A glutamate stood on a helix at one edge of our binding site, a negative charge beside a stretch of leucines and alanines. The target was CutC, a copper homeostasis protein from Paenibacillus, possibly just one domain of it, and the binder was a nanobody. Every structure and outcome here came from computer prediction, and nothing was measured at the bench.

The target sequence was: MILEVIATCAEDAVVAEAHGADRLELVTAVTEGGLTPGIGLVRQVVKSVNIPVHVMVRPHSRSFLYSEADIRTMEEEARAIEDAGAAGIVFGALTADRRIDEAALARILAASGGMNVTFHRAFDELASLPQGLHTLLRRTPG

The starting nanobody was: EVQLVESGGGVVQPGGSLRLSCVASRILFSDSIMAWYRQTPGNQRDWLATIFSSGILAYADSVKGRFTVSRDNAKNTVYLQMNSLRPEDTALYYCRDIIRDYWGQGTLVTVSS

The predicted pose of the binder on its target:
């Protein structure tokens, strides 16, 4: 089990590490559920801590249904985040019928340059709707 | 719980080939999104390739054209065919179920003359 802490600035990132966080999820606009932070903040946080930093890639909060322009923006953000030395990105995208947008995910993975990709909580909650859970995500038999 | 078991690693000379396998248990494999990663000592795991439930494939630039990911849903298995291997491909190779965030234990590949 790891402790992942959401951070929105370098000071909070340092405090989180000092108090035992194993990984950070770096976001801005928490009132919108977390959006892509500015690249300057990403660089500063990566320099300020030794634990892995995963960075939100989410251009807006209107939906998880992204236009081509949105996807191109997310590709550029993923490249910049990788160049900044982040350990991973946090991502999610849906098709109009509320299935995982595999084409978008493929593009983001390719742009991420080998960073780890995880799904963010807001996407998981949307995907857990009865139809969405059955269609989008499979639970592991336990 | 989900178990992912990699196999097929070993020692090969530069320019050689290996085929890695990852067998998944206790999941509905046909809907899974499966990926391969590798790790060298002291470094983070690097993404290499993903095979989607739809059949879409994605590759990292470092392996594009040399590595091929494929799957056999009847056997709950994902494969990584690695050709034209180089010393820098030496690493511990992992498979991952991306959505469920499960990882295998890894299989070691060593490329040396």
């Amino acid at each position: 089990m790891i402790l992942e802490v959401i951070a929105t600035c370098a000071e909070d990132a340092v405090v989180a590490e000092a108090h035992g966080a194993d990984r950070l999820e770096l976001v801005t606009a928490v009132t919108e559920g977390g959006l892509t932070p500015g690249i300057g903040l990403v660089r500063q946080v990566v320099k300020s801590v030794n634990i892995p930093v995963h960075v939100m890639v989410r251009p807006h909060s209107r939906s998880f249904l992204y236009s081509e322009a949105d996807i191109r923006t997310m590709e550029e953000e993923a490249r910049a985040i990788e160049d900044a030395g982040a350990a991973g990105i946090v991502f999610g995208a849906l098709t109009a019928d509320r299935r995982i947008d595999e084409a978008a995910l493929a593009r983001i993975l390719a742009a991420s340059g080998g960073m780890n990709v995880t799904f963010h909580r807001a996407f998981d909650e949307l995907a857990s709707l009865p139809q969405g859970l059955h269609t989008l995500l499979r639970r592991t038999p336990g | 719980e989900v178990q992912l078991v990699e196999s097929g690693g070993g020692v090969v000379q530069p320019g050689g080939s290996l085929r890695l396998s990852c067998v998944a248990s206790r999941i509905l494999f046909s809907d899974s999104i499966m990926a391969w990663y590798r790790q060298t000592p002291g470094n983070q795991r690097d993404w290499l390739a993903t095979i989607f439930s739809s059949g879409i494939l994605a590759y990292a630039d470092s392996v594009k054209g040399r590595f091929t990911v494929s799957r056999d849903n009847a056997k709950n298995t994902v494969y990584l065919q690695m050709n034209s291997l180089r010393p820098e491909d030496t690493a511990l190779y992992y498979c991952r179920d991306i959505i469920r965030d499960y990882w295998g234990q890894g299989t070691l590949v060593t490329v040396s003359s």

Residues are numbered sequentially along each chain, without an antibody numbering scheme. That glutamate was the target's Glu102, and in the starting model the nanobody's CDR2 loop held it through hydrogen bonds from Ser53 and Ser54. The binder's Phe52 lay against Glu102, Leu105, Ala106 and Leu109 on the target helix, with framework Trp47 farther along. From CDR3, Arg96 hydrogen-bonded to the target strand at Asn116 and Val117, while Ile98 and Ile99 rested on the target's Phe119. Each candidate carried swaps in the nanobody and was compared with the running best.

We began with L28N in CDR1, and predicted binding improved. Neither leucine nor asparagine made a steady contact with the target, although the binder's Ser53 gained a backbone hydrogen bond to the target's Glu102. Any benefit was presumably indirect. Asn28 was carried forward.

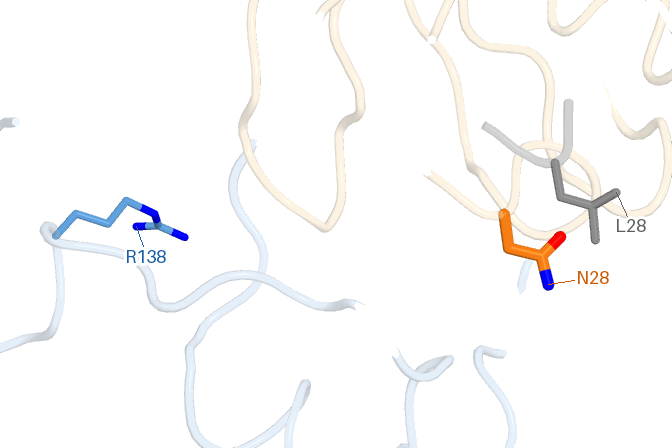
The L28N swap with the target's Arg138, showing the old side chain in gray, the new one in orange and the target in blue. Only one of the repeated predictions is pictured each time, with dashes for its possible hydrogen bonds; a bond that most other predictions lack is treated as absent in the text.

The next candidate combined F52L, S53P and R100E, and the modelled interface deteriorated sharply. The pose shifted. Leu52 still reached the target's Glu102 and Leu105 but missed Ala106 and Leu109. Pro53 merely leaned on Glu102, as proline has neither the hydroxyl nor the backbone NH that serine can offer a carboxylate. Position 100 in CDR3 had no steady contact either way. The lost hydrogen bonds were a plausible cause, but the blame could not be divided.

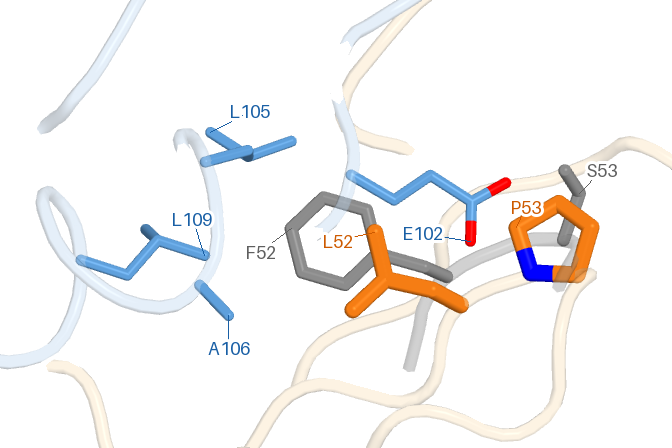
F52L and S53P with the target's Glu102, Leu105, Ala106 and Leu109.

With S53N, S54Y and I56V together, the nanobody was expected to be a much weaker binder. The model could no longer place it reliably, so there were no new contacts to read. Both serines had bonded to the target's Glu102, and Ile56 had touched Glu102 and Ala103. Larger side chains may not have fitted where the serines sat, though none of these swaps was tested separately.

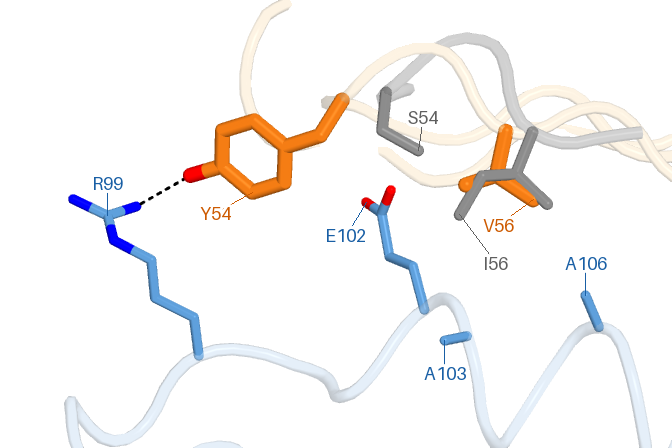
S54Y and I56V with the target's Arg99, Glu102, Ala103 and Ala106.

F52L on its own reduced predicted binding. The smaller leucine kept the target's Glu102 and Leu105 and gave up Ala106 and Leu109. The binder's Ile33, in CDR1, picked up Leu105, but in this setting that apparently did not make up for covering less of the helix.

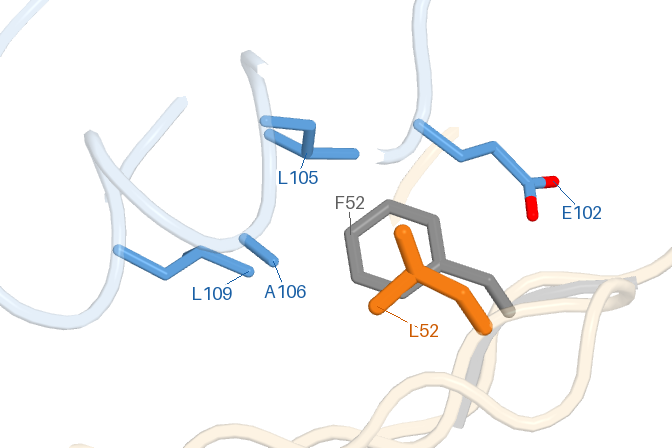
F52L with the target's Glu102, Leu105, Ala106 and Leu109.

F52Y caused a large drop in predicted binding, and no trustworthy pose emerged. Tyrosine adds only a hydroxyl to phenylalanine. Since the original ring lay on a mostly nonpolar patch of the target, the likely trouble was a polar tip with too little room or no bonding partner.

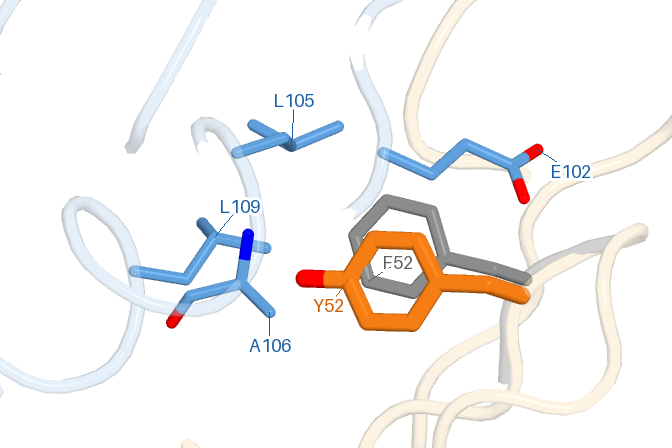
F52Y with the target's Glu102, Leu105, Ala106 and Leu109.

Then came F52S, S54G and R96Q, and the modelled interface was far poorer, with the nanobody's position left uncertain. These swaps took away the ring on the target helix, a hydroxyl beside the target's Glu102, and the long, charged side chain that had reached its Asn116 and Val117. Any or all of those losses could have mattered.

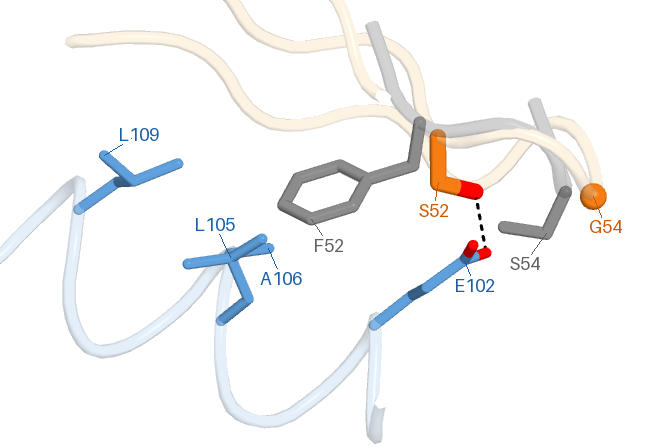
F52S and S54G with the target's Glu102, Leu105, Ala106 and Leu109.

I98M, in CDR3, gave what was expected to be a stronger binder. Isoleucine had touched the target's Phe119; methionine kept that contact and also reached Val117, while the binder's Ile33 settled against Phe119. A flexible, unbranched side chain probably followed this hydrophobic strand surface more closely. The running best now held Asn28 and Met98.

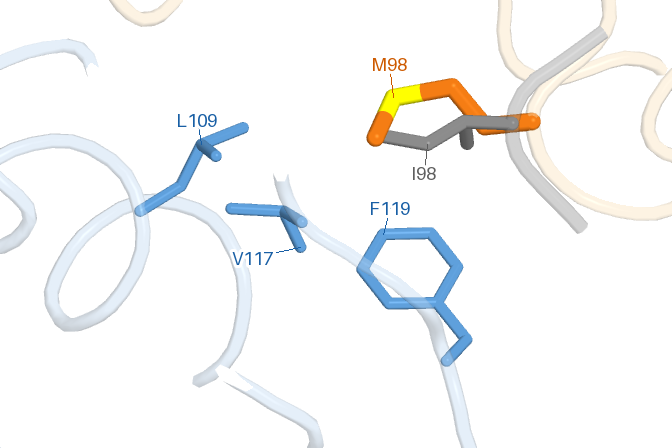
I98M with the target's Leu109, Val117 and Phe119.

On that background, F52L left predicted binding essentially unchanged. This time leucine kept the target's Ala106 along with Glu102 and Leu105, and the binder's Ala58 took up the vacated Leu109. Elsewhere, the binder's Ile33 moved onto Glu102 and Leu105, both it and Met98 left Phe119, and Trp47 left Ala110. Gains and losses seemed to cancel, suggesting that the cost of leucine depended on its neighbours. Phe52 stayed.

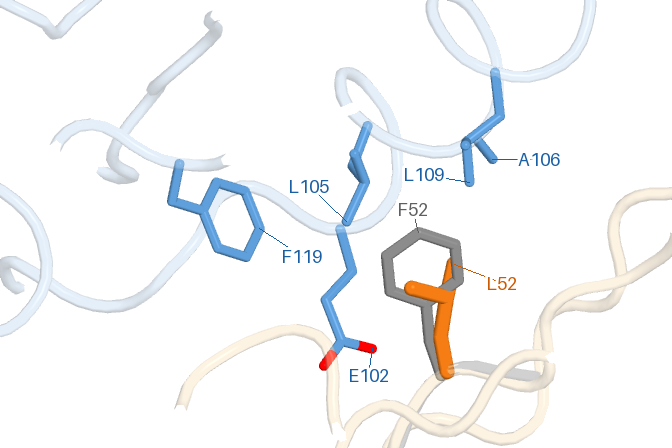
F52L with the target's Glu102, Leu105, Ala106, Leu109 and Phe119.

When F52Y was tried alongside Met98, predicted binding fell steeply. Once more there was no dependable pose to replace the one in which phenylalanine covered the target helix. The repeat supported the idea that this patch had no place for a hydroxyl.

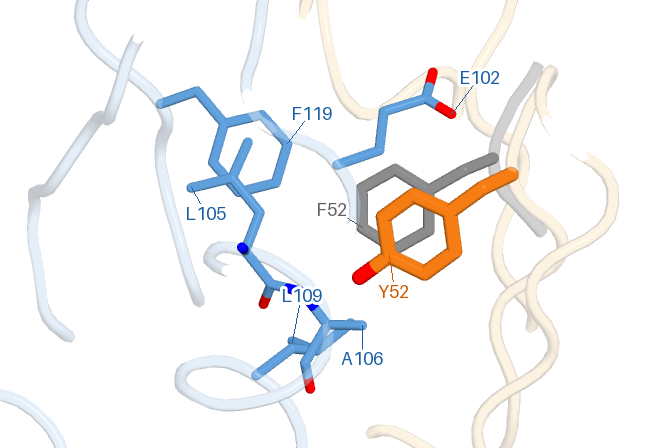
F52Y with the target's Glu102, Leu105, Ala106, Leu109 and Phe119.

L57E, in CDR2, made no real difference to the modelled interface. Leucine had only grazed the target's Ala106, and glutamate found no lasting partner. The position seemed too peripheral for the new charge to matter, and the swap was not kept.

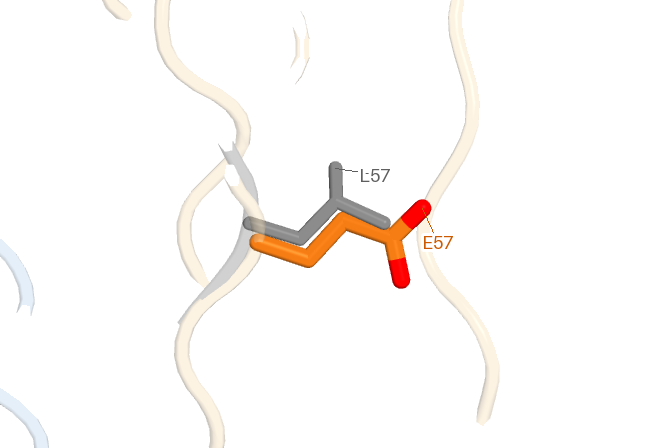
L57E, with no target residue close enough to be drawn.

The candidate carrying Y59P, R100G and Y102T was expected to bind far more weakly. The binder's Tyr59 had just brushed the target's Ala110, which proline did not, and its CDR3 positions 100 and 102 had no steady contact before or after. Elsewhere, the binder's Trp47 lost Ala110 and Ile99 lost Phe119, while Ala58 gained Leu109. These modest changes hardly explained so large a fall. Proline and glycine may have disturbed the nanobody's own backbone, but that was conjecture.

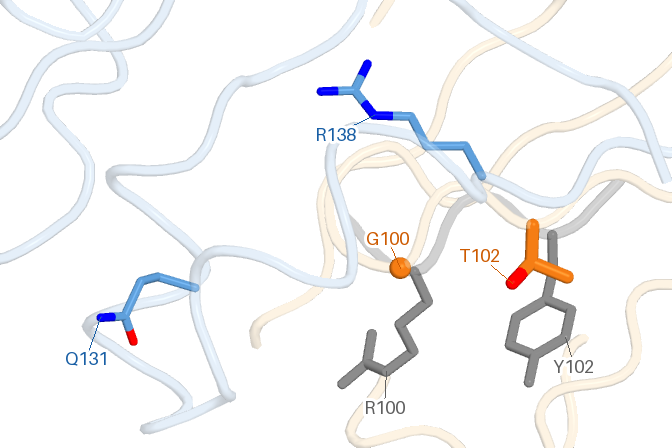
R100G and Y102T with the target's Gln131 and Arg138.

For D101E, in CDR3, predicted binding stayed about level. Aspartate had made only glancing contact with the target's Arg139 and Pro141, whereas the longer glutamate formed a salt bridge with Arg138. Meanwhile the binder's Trp47 lost Ala110. A salt bridge at the rim competes with water, which may be why it brought no net gain. Asp101 remained.

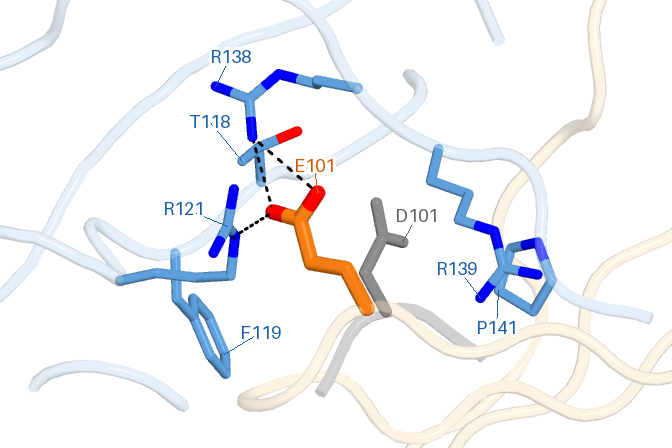
D101E with the target's Thr118, Phe119, Arg121, Arg138, Arg139 and Pro141.

With M98Y, the modelled interface deteriorated. Tyrosine reached the target's Leu105 and Leu109, kept Val117 and hydrogen-bonded to its backbone, but gave up Phe119. The binder's Ile33 traded Phe119 for Glu102, and framework Tyr37 and Trp47 lost their packing against the target's Asn116 and Gly114, respectively. The rigid ring seemed to win its contacts at its neighbours' expense, so Met98 stayed.

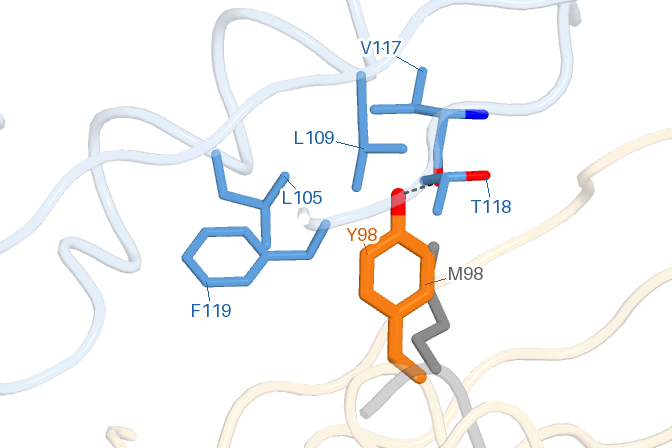
M98Y with the target's Leu105, Leu109, Val117, Thr118 and Phe119.

F52H greatly reduced predicted binding and left the model without a settled pose. Histidine offered a flat ring like phenylalanine's, but one with polar nitrogens, against the target's Leu105, Ala106 and Leu109. Together with tyrosine and leucine, it suggested that being nonpolar mattered more here than being aromatic.

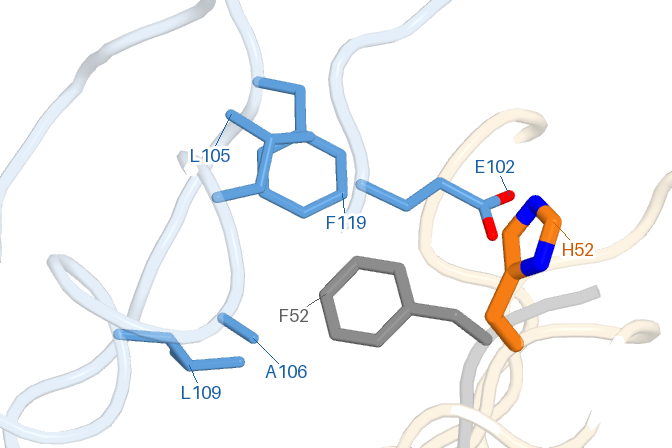
F52H, laid onto the earlier design's pose, with the target's Glu102, Leu105, Ala106, Leu109 and Phe119.

F52L, A58V and R100G came together, and predicted binding improved. The pose shifted, with Leu52 covering the target's Glu102 and Leu105. In CDR2, Ala58 had touched only Ala106, but valine extended to Leu109 and Ala110. Position 100 again had no steady contact. The binder's Ile33 exchanged Phe119 for Leu105, Trp47 lost Ala110, and Ile56 lost Glu102. Valine plausibly filled the space that the smaller leucine left, although neither A58V nor R100G was tested alone. All three swaps were kept.

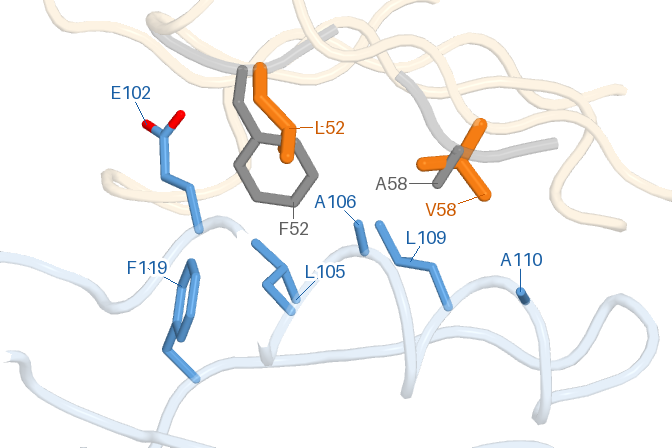
F52L and A58V with the target's Glu102, Leu105, Ala106, Leu109, Ala110 and Phe119.

That candidate was the best overall, carrying L28N, F52L, A58V, I98M and R100G. Its interface was modelled with confidence, and it was expected to be a much stronger binder than the starting nanobody.

Its sequence was: EVQLVESGGGVVQPGGSLRLSCVASRINFSDSIMAWYRQTPGNQRDWLATILSSGILVYADSVKGRFTVSRDNAKNTVYLQMNSLRPEDTALYYCRDMIGDYWGQGTLVTVSS

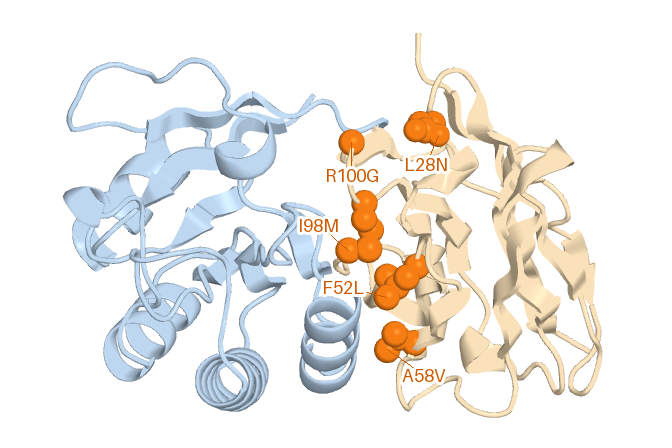
The whole final complex, with the target in pale blue, the nanobody in pale orange and the side chains that differ from the start as orange spheres.

So what did this target want? At its Glu102, the predictions favored small hydrogen-bond donors, the binder's Ser53 and Ser54, although these were only ever replaced in combination with other swaps. Across its Leu105, Ala106, Leu109 and Ala110, they favored nonpolar cover: phenylalanine at binder position 52, or leucine there with valine at 58, supported by Ile33, Trp47 and Thr50. At its Val117, they favored flexible, hydrophobic Met98, with the binder's Arg96 and Tyr37 retained for hydrogen bonds along the same strand. Added or repositioned negative charge at the rim brought no predicted gain. The things to avoid were polar rings at position 52, tyrosine at 98 and, less certainly, proline at 53 or 59.